User: The target is Structural protein P5.

Target sequence: MPPMTRGVRNNNPGNIDYNPRNQWQGQLAPDPAIEKRFARFDTAENGIRALARLILAYRGKDGMPRVGGTGIDTVREVINRWAPGMENDTESYITAVAAGVGAQPNQPIDLRSLQTLTAITVAIIKHENGGVPYSTAVIAEGVRRALS

Starting minibinder: MSFEEELKKVNEKFIEALKSYNGREVGRVADEFSDLLEKYGHKKYAEKIFPLVLAIKYDEFYEEAFEVIEEYEEILGKEKIEELKKEFKKFLER

Folding the sequences together gives this model.
Amino acid sequence: MPPMTRGVRNNNPGNIDYNPRNQWQGQLAPDPAIEKRFARFDTAENGIRALARLILAYRGKDGMPRVGGTGIDTVREVINRWAPGMENDTESYITAVAAGVGAQPNQPIDLRSLQTLTAITVAIIKHENGGVPYSTAVIAEGVRRALS
Amino acid sequence: MSFEEELKKVNEKFIEALKSYNGREVGRVADEFSDLLEKYGHKKYAEKIFPLVLAIKYDEFYEEAFEVIEEYEEILGKEKIEELKKEFKKFLER
Repeated sequence: MPPMTRGVRNNNPGNIDYNPRNQWQGQLAPDPAIEKRFARFDTAENGIRALARLILAYRGKDGMPRVGGTGIDTVREVINRWAPGMENDTESYITAVAAGVGAQPNQPIDLRSLQTLTAITVAIIKHENGGVPYSTAVIAEGVRRALS
Repeated sequence: MSFEEELKKVNEKFIEALKSYNGREVGRVADEFSDLLEKYGHKKYAEKIFPLVLAIKYDEFYEEAFEVIEEYEEILGKEKIEELKKEFKKFLER
């Protein structure tokens, strides 16, 4: 069994940075003795909600020239916003997530689609944690909360 | 190895991460910076580094990130912070 990752320990499988200017549903008070960088959540479902909600919030924001349609609507654009930087690591990340979604990196996708949002969320969790240590029910509930 | 030698090595890693346009590595080395600073009793500097990581994703942290870099002059020296500002700006503007 692989060891528990930092994201799993924090109930924050997306490794969302703690941001003092916002507050996620279920976000715990910062405690540098436990975690000095990343947000911590009360439940896995709320951490998954935060990840899916952040991705969903990209929809309609400034996209990349000649990639997909207007705004962020492709795996490439999502990952560039999610994990900016690193030509080699970002391209590898994009490829892994696109495979998980079943789309080409520059192919337009519907981020409001339950199936698509779930697939992107799972692919990011897998990339960030080396696996998906949550049941389908936990993932579905987190994504459902994000779409509510 | 002395604090000054360890700090220079961690700063070199940070610069390398910026030059390679590796945002995940920038975040990882920021953690290493923080740990080193706490180890040697520089807790207030250790607590101030994470606005640099936030600036990668959130432009409202750009000004604070550069202010933090300026504060590090006392421990890194002017030459090092000028290089850091240059590379960080290039990273953020890409």

Advisor: Every structure and outcome here comes from a model's prediction, and none from a laboratory measurement.

User: What does F61S do to the binder?

Advisor: The variant is predicted to bind more weakly than the starting design. F61 sits in a binder loop and rests against the target's N19, P20 and R21. Serine is probably too small to cover that patch, and the model no longer places the binder with confidence.

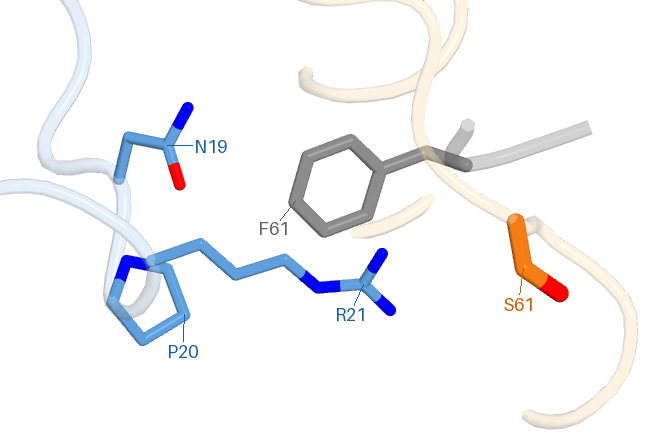
F61S overlaid on the earlier pose, with the old side chain gray, the new one orange and target N19, P20 and R21 blue. In every panel, a dashed line is a polar contact in that particular model; some don't hold up in repeat predictions, and the text doesn't count them.

User: And F50M?

Advisor: By the model, binding becomes far less likely. F50, in helix 3, lies against the target's K36 and R37. A flat ring can support those long side chains in a way flexible methionine may not, though the variant's pose is too uncertain to confirm this.

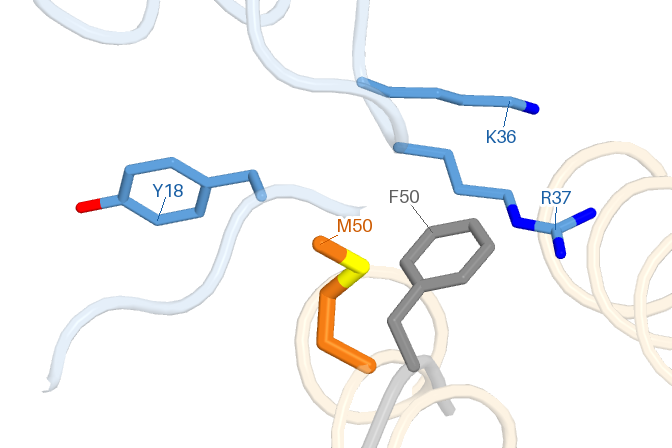
F50M overlaid on the earlier pose, near target Y18, K36 and R37.

User: What about G23W?

Advisor: Predicted binding is much weaker. G23, in helix 2, only grazes the target's P84 and G85. Tryptophan may be too bulky so close to that loop, and no reliable pose emerges.

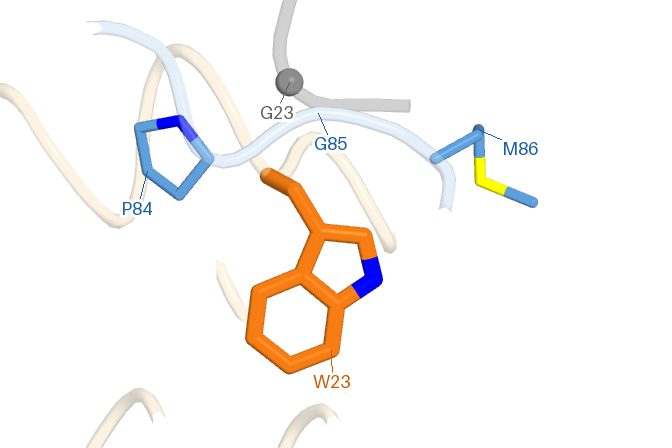
G23W beside target P84, G85 and M86.

User: How does Y21G/R24K/D31E/F50R fare?

Advisor: This variant is far less likely to bind, by the model. In the starting binder, Y21 lies against target G85 and M86 and shares a backbone hydrogen bond with M86. R24 forms a salt bridge with target E128, D31 pairs with target R6 and R37, and F50 supports target K36 and R37. With all of them changed and the pose uncertain, no single substitution can be blamed.

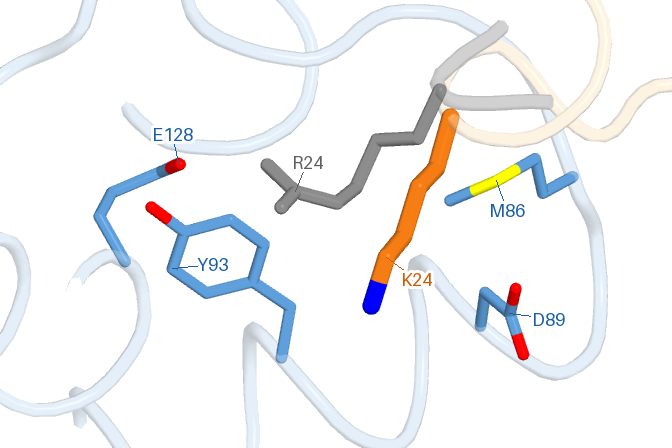
The R24K substitution of this variant overlaid on the earlier pose, near target M86, D89, Y93 and E128.

User: What happens with G23A?

Advisor: Predicted binding is essentially unchanged, so the starting design remains the best design so far. Where glycine hardly reached, alanine touches target P84 and shares a backbone hydrogen bond with it, while binder R24 gains contact with target A83. A methyl group seems to fit, but extra contacts need not bring an advantage.

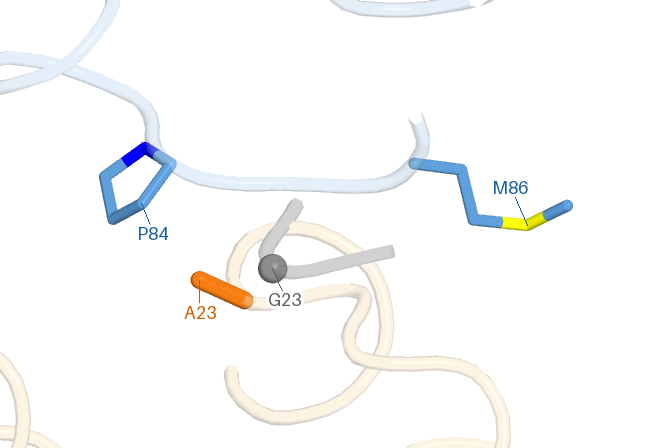
G23A beside target P84 and M86.

User: And F91K?

Advisor: The model expects weaker binding and loses confidence in the pose. F91, in helix 5, has no lasting contact with the target, so contacts do not explain this. Replacing a hydrophobic ring with a charge might disturb the binder's own fold.

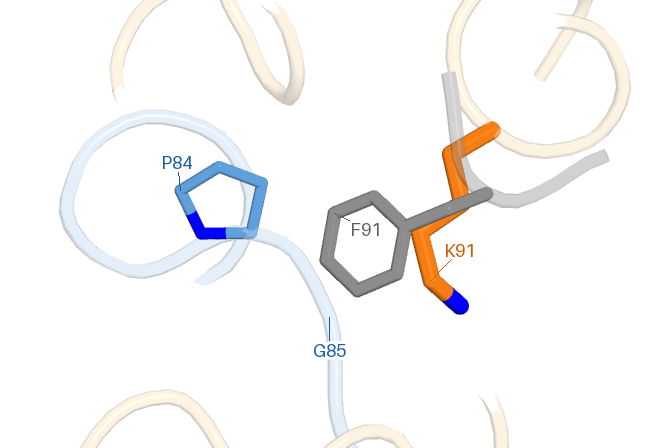
F91K overlaid on the earlier pose, with target P84 and G85.

User: What does E64D do?

Advisor: It makes binding less likely, by the model. E64, in helix 4, forms a salt bridge with the target's R21. Aspartate keeps the charge but is one carbon shorter, so reach may matter here. The variant has no dependable pose in which to check.

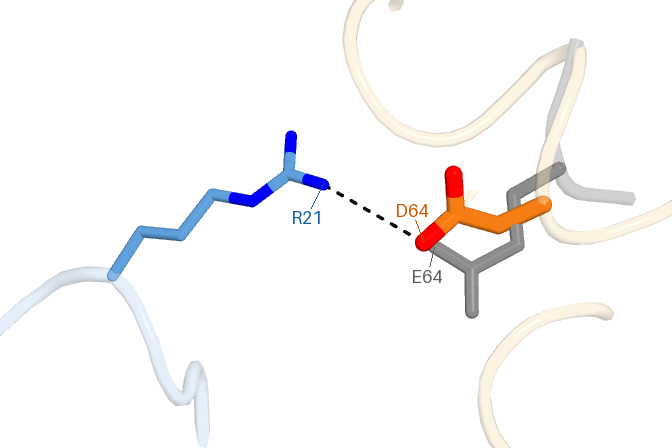
E64D beside target R21.

User: What about G23H?

Advisor: The variant is predicted to bind far more weakly, and its placement is uncertain. Like tryptophan, histidine puts a rigid ring where glycine just brushed target P84 and G85. Since alanine is tolerated, crowding is a plausible cause.

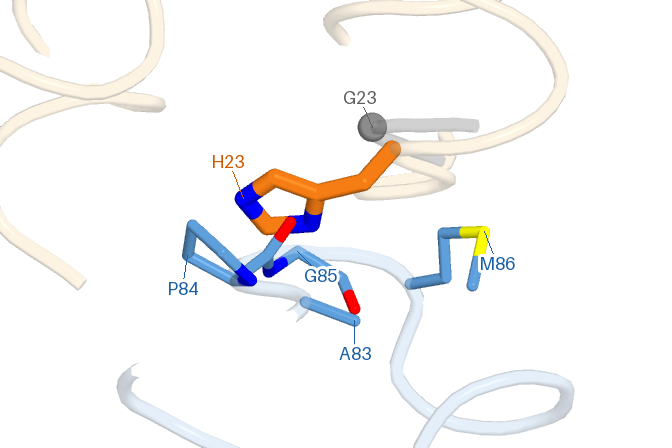
G23H overlaid on the earlier pose, near target A83, P84, G85 and M86.

User: And F61K?

Advisor: Binding is much less likely in the model, which cannot settle on a pose. Lysine removes the ring that covered target N19, P20 and R21, and brings a positive charge near that arginine. Repulsion could explain why it fares worse than serine.

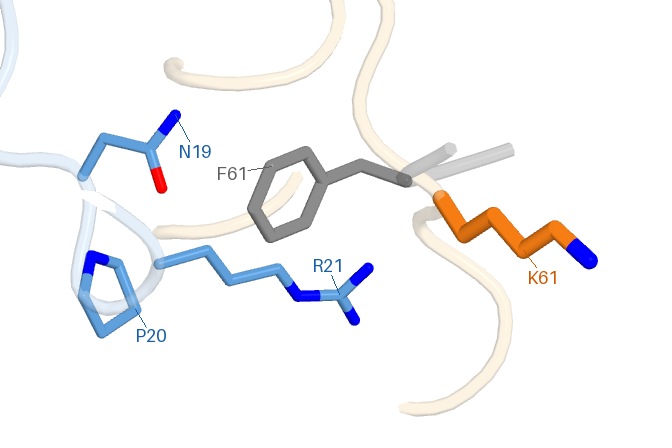
F61K overlaid on the earlier pose, near target N19, P20 and R21.

User: What does R24K do alone?

Advisor: It weakens predicted binding and leaves the pose in doubt. Lysine keeps the positive charge, but arginine's longer reach and forked tip probably suit the salt bridge with target E128 better.

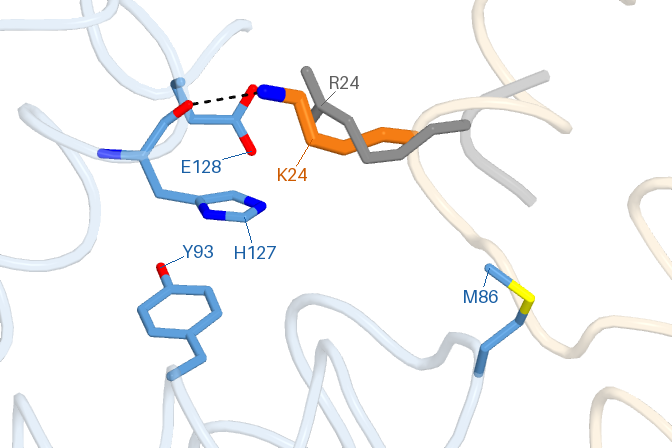
R24K near target M86, Y93, H127 and E128.

User: How about L54R?

Advisor: This variant is predicted to bind more tightly and becomes the best design so far. L54, in helix 3, only skims the target loop from D17 to P20, whereas arginine settles against Y18. Its length and polar tip may suit this largely polar loop.

Other contacts shift too. Binder N22 meets target G85, and binder E47 meets target P32 and K36. Binder Y21 stops resting on target M86, and binder S34 and D35 lose their bonds to target K36.

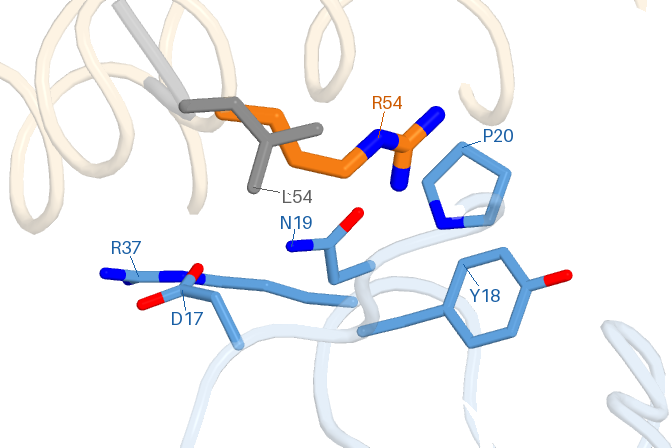
L54R near target D17, Y18, N19, P20 and R37.

User: On top of L54R, what does G23S/D31E/F33W/F61Y do?

Advisor: By the model, binding is more likely again, and all four substitutions are carried forward. S23 touches target P84 and hydrogen-bonds to its backbone through both main chain and side chain. E31 keeps the salt bridges to target R6 and R37 and now also lies along R37. W33, like F33, has no lasting target contact. Y61 keeps a ring against target R21, though not against N19 and P20.

Binder D35 regains its salt bridge with target K36, binder R54 touches target N19, and binder K57 bonds to the backbone of target N15. The binder's N22 and E47 contacts disappear. The serine hydroxyl and longer acid could both help, but no substitution here is isolated.

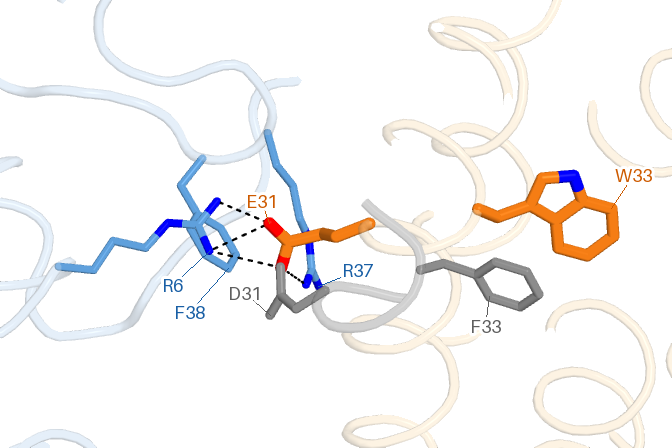
The D31E and F33W substitutions of this variant, with target R6, R37 and F38.

User: And adding P51L?

Advisor: Predicted binding tightens, making this the best design so far. Neither residue at this helix 3 position holds a contact with the target, so the effect is presumably indirect, perhaps through a more regular helix without proline.

Binder R54 trades its contact with target N19 for a hydrogen bond to the backbone of Y18. Binder Y21 and R24 gain contact with target G85 and A83, respectively, while binder K57 loses its bonds to target N15 and D17.

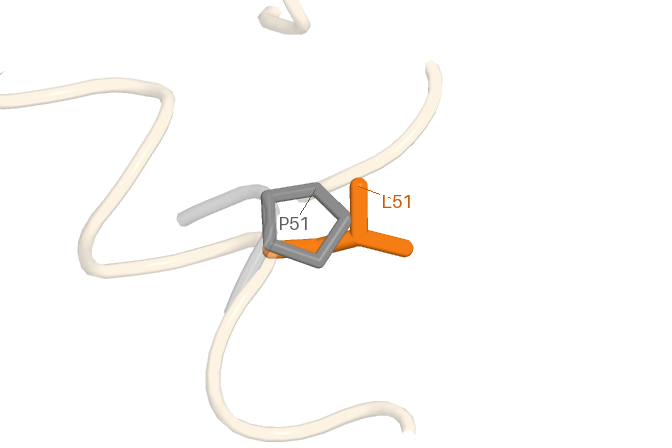
P51L, with no target residue close enough to be drawn.

User: What about E38K?

Advisor: The model makes this variant far less likely to bind than the best design so far. E38, in helix 2, forms a salt bridge with target K36. Reversing its charge probably turns attraction into repulsion, and the pose becomes unreliable.

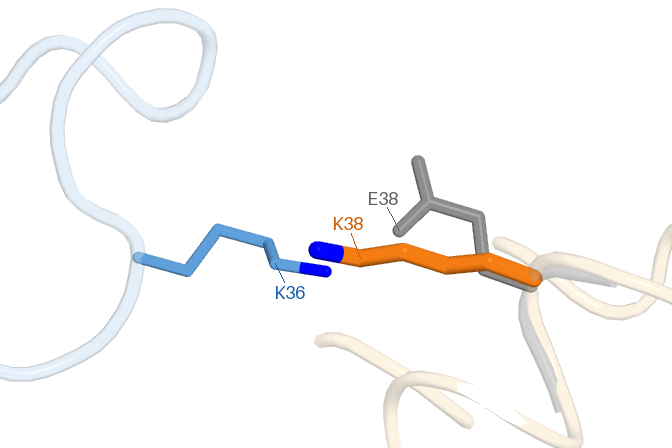
E38K overlaid on the earlier pose, beside target K36.

User: And E31K?

Advisor: Much weaker binding is predicted, with no clear placement of the binder. E31 pairs with target R6 and R37 and lies along the latter. Aspartate and glutamate both make those salt bridges, whereas lysine would likely be repelled by the arginines.

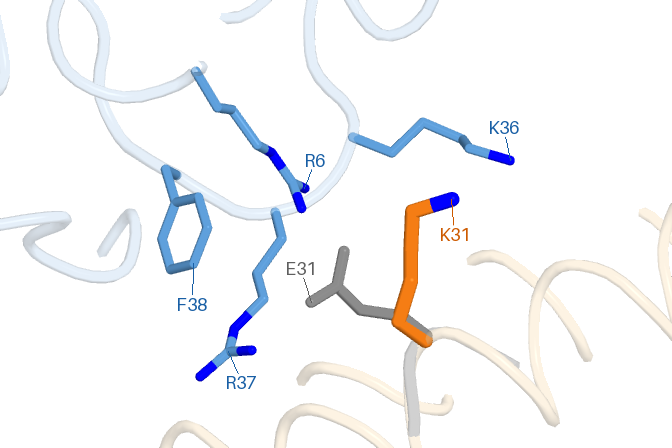
E31K overlaid on the earlier pose, near target R6, K36, R37 and F38.

User: What does K43P do?

Advisor: The variant is more likely to bind, by the model, and is now the best design so far. Neither lysine nor proline at this helix 3 position has a lasting target contact. Elsewhere, binder D59 gains a salt bridge with target R81, and binder R24 leaves target A83. Proline may steady the start of the helix, but the contacts do not establish a cause.

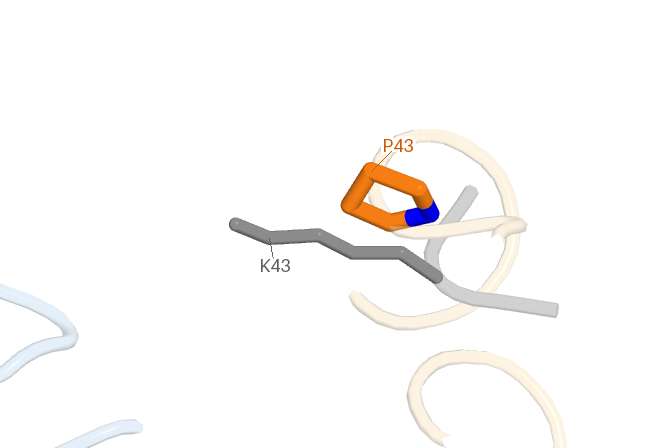
K43P, with no target residue close enough to be drawn.

User: How about S23L?

Advisor: It is predicted to bind more weakly, so serine stays. Leucine still touches target P84 and keeps the backbone hydrogen bond, but cannot make the one from serine's hydroxyl. Binder Y21 loses target G85, and binder K57 exchanges its bonds to target R81 and W82 for a salt bridge with D17. The missing hydroxyl and added bulk may both count against it.

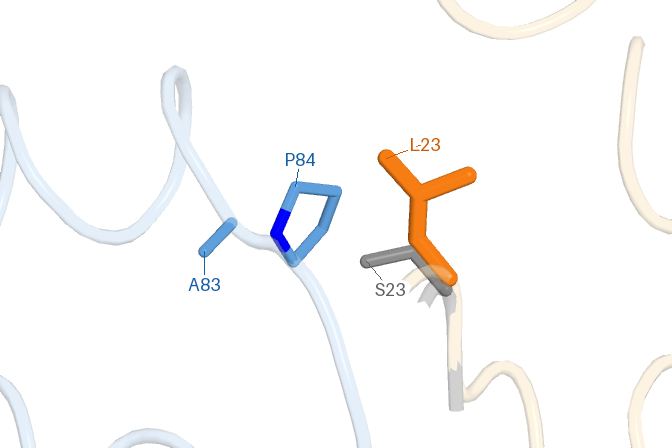
S23L beside target A83 and P84.

User: Which design is best overall?

Advisor: The one carrying G23S/D31E/F33W/K43P/P51L/L54R/F61Y. It is predicted to bind far more tightly than the starting design, with a confidently modelled interface.

Final sequence: MSFEEELKKVNEKFIEALKSYNSREVGRVAEEWSDLLEKYGHPKYAEKIFLLVRAIKYDEYYEEAFEVIEEYEEILGKEKIEELKKEFKKFLER

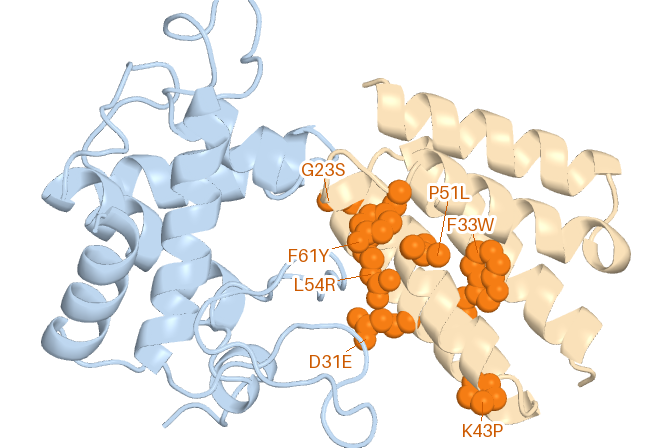
The final complex, with the target pale blue, the binder pale orange and side chains that differ from the start as orange spheres.

User: What does this target want from a binder?

Advisor: The predictions favor acids facing the target's basic residues: binder E31 at R6 and R37, D35 and E38 at K36, D59 at R81, and E60 and E64 at R21. They also favor arginine at binder 24 for target E128, and at binder 54 for target Y18 and P20.

Aromatic rings appear to suit binder 50, against target K36 and R37, and binder 61, against target N19, P20 and R21. Along the target stretch from R81 to M86, binder Y21, S23 and K57 hydrogen-bond to the backbone, and position 23 seems best kept small. Away from the interface, the model prefers P43 and L51.

The predictions argue against lysine at binder 31, 38, 61 or 91, bulky side chains at 23, and losing the rings at 50 or 61. Even R24K and E64D, which keep the charge but shorten the side chain, weaken predicted binding.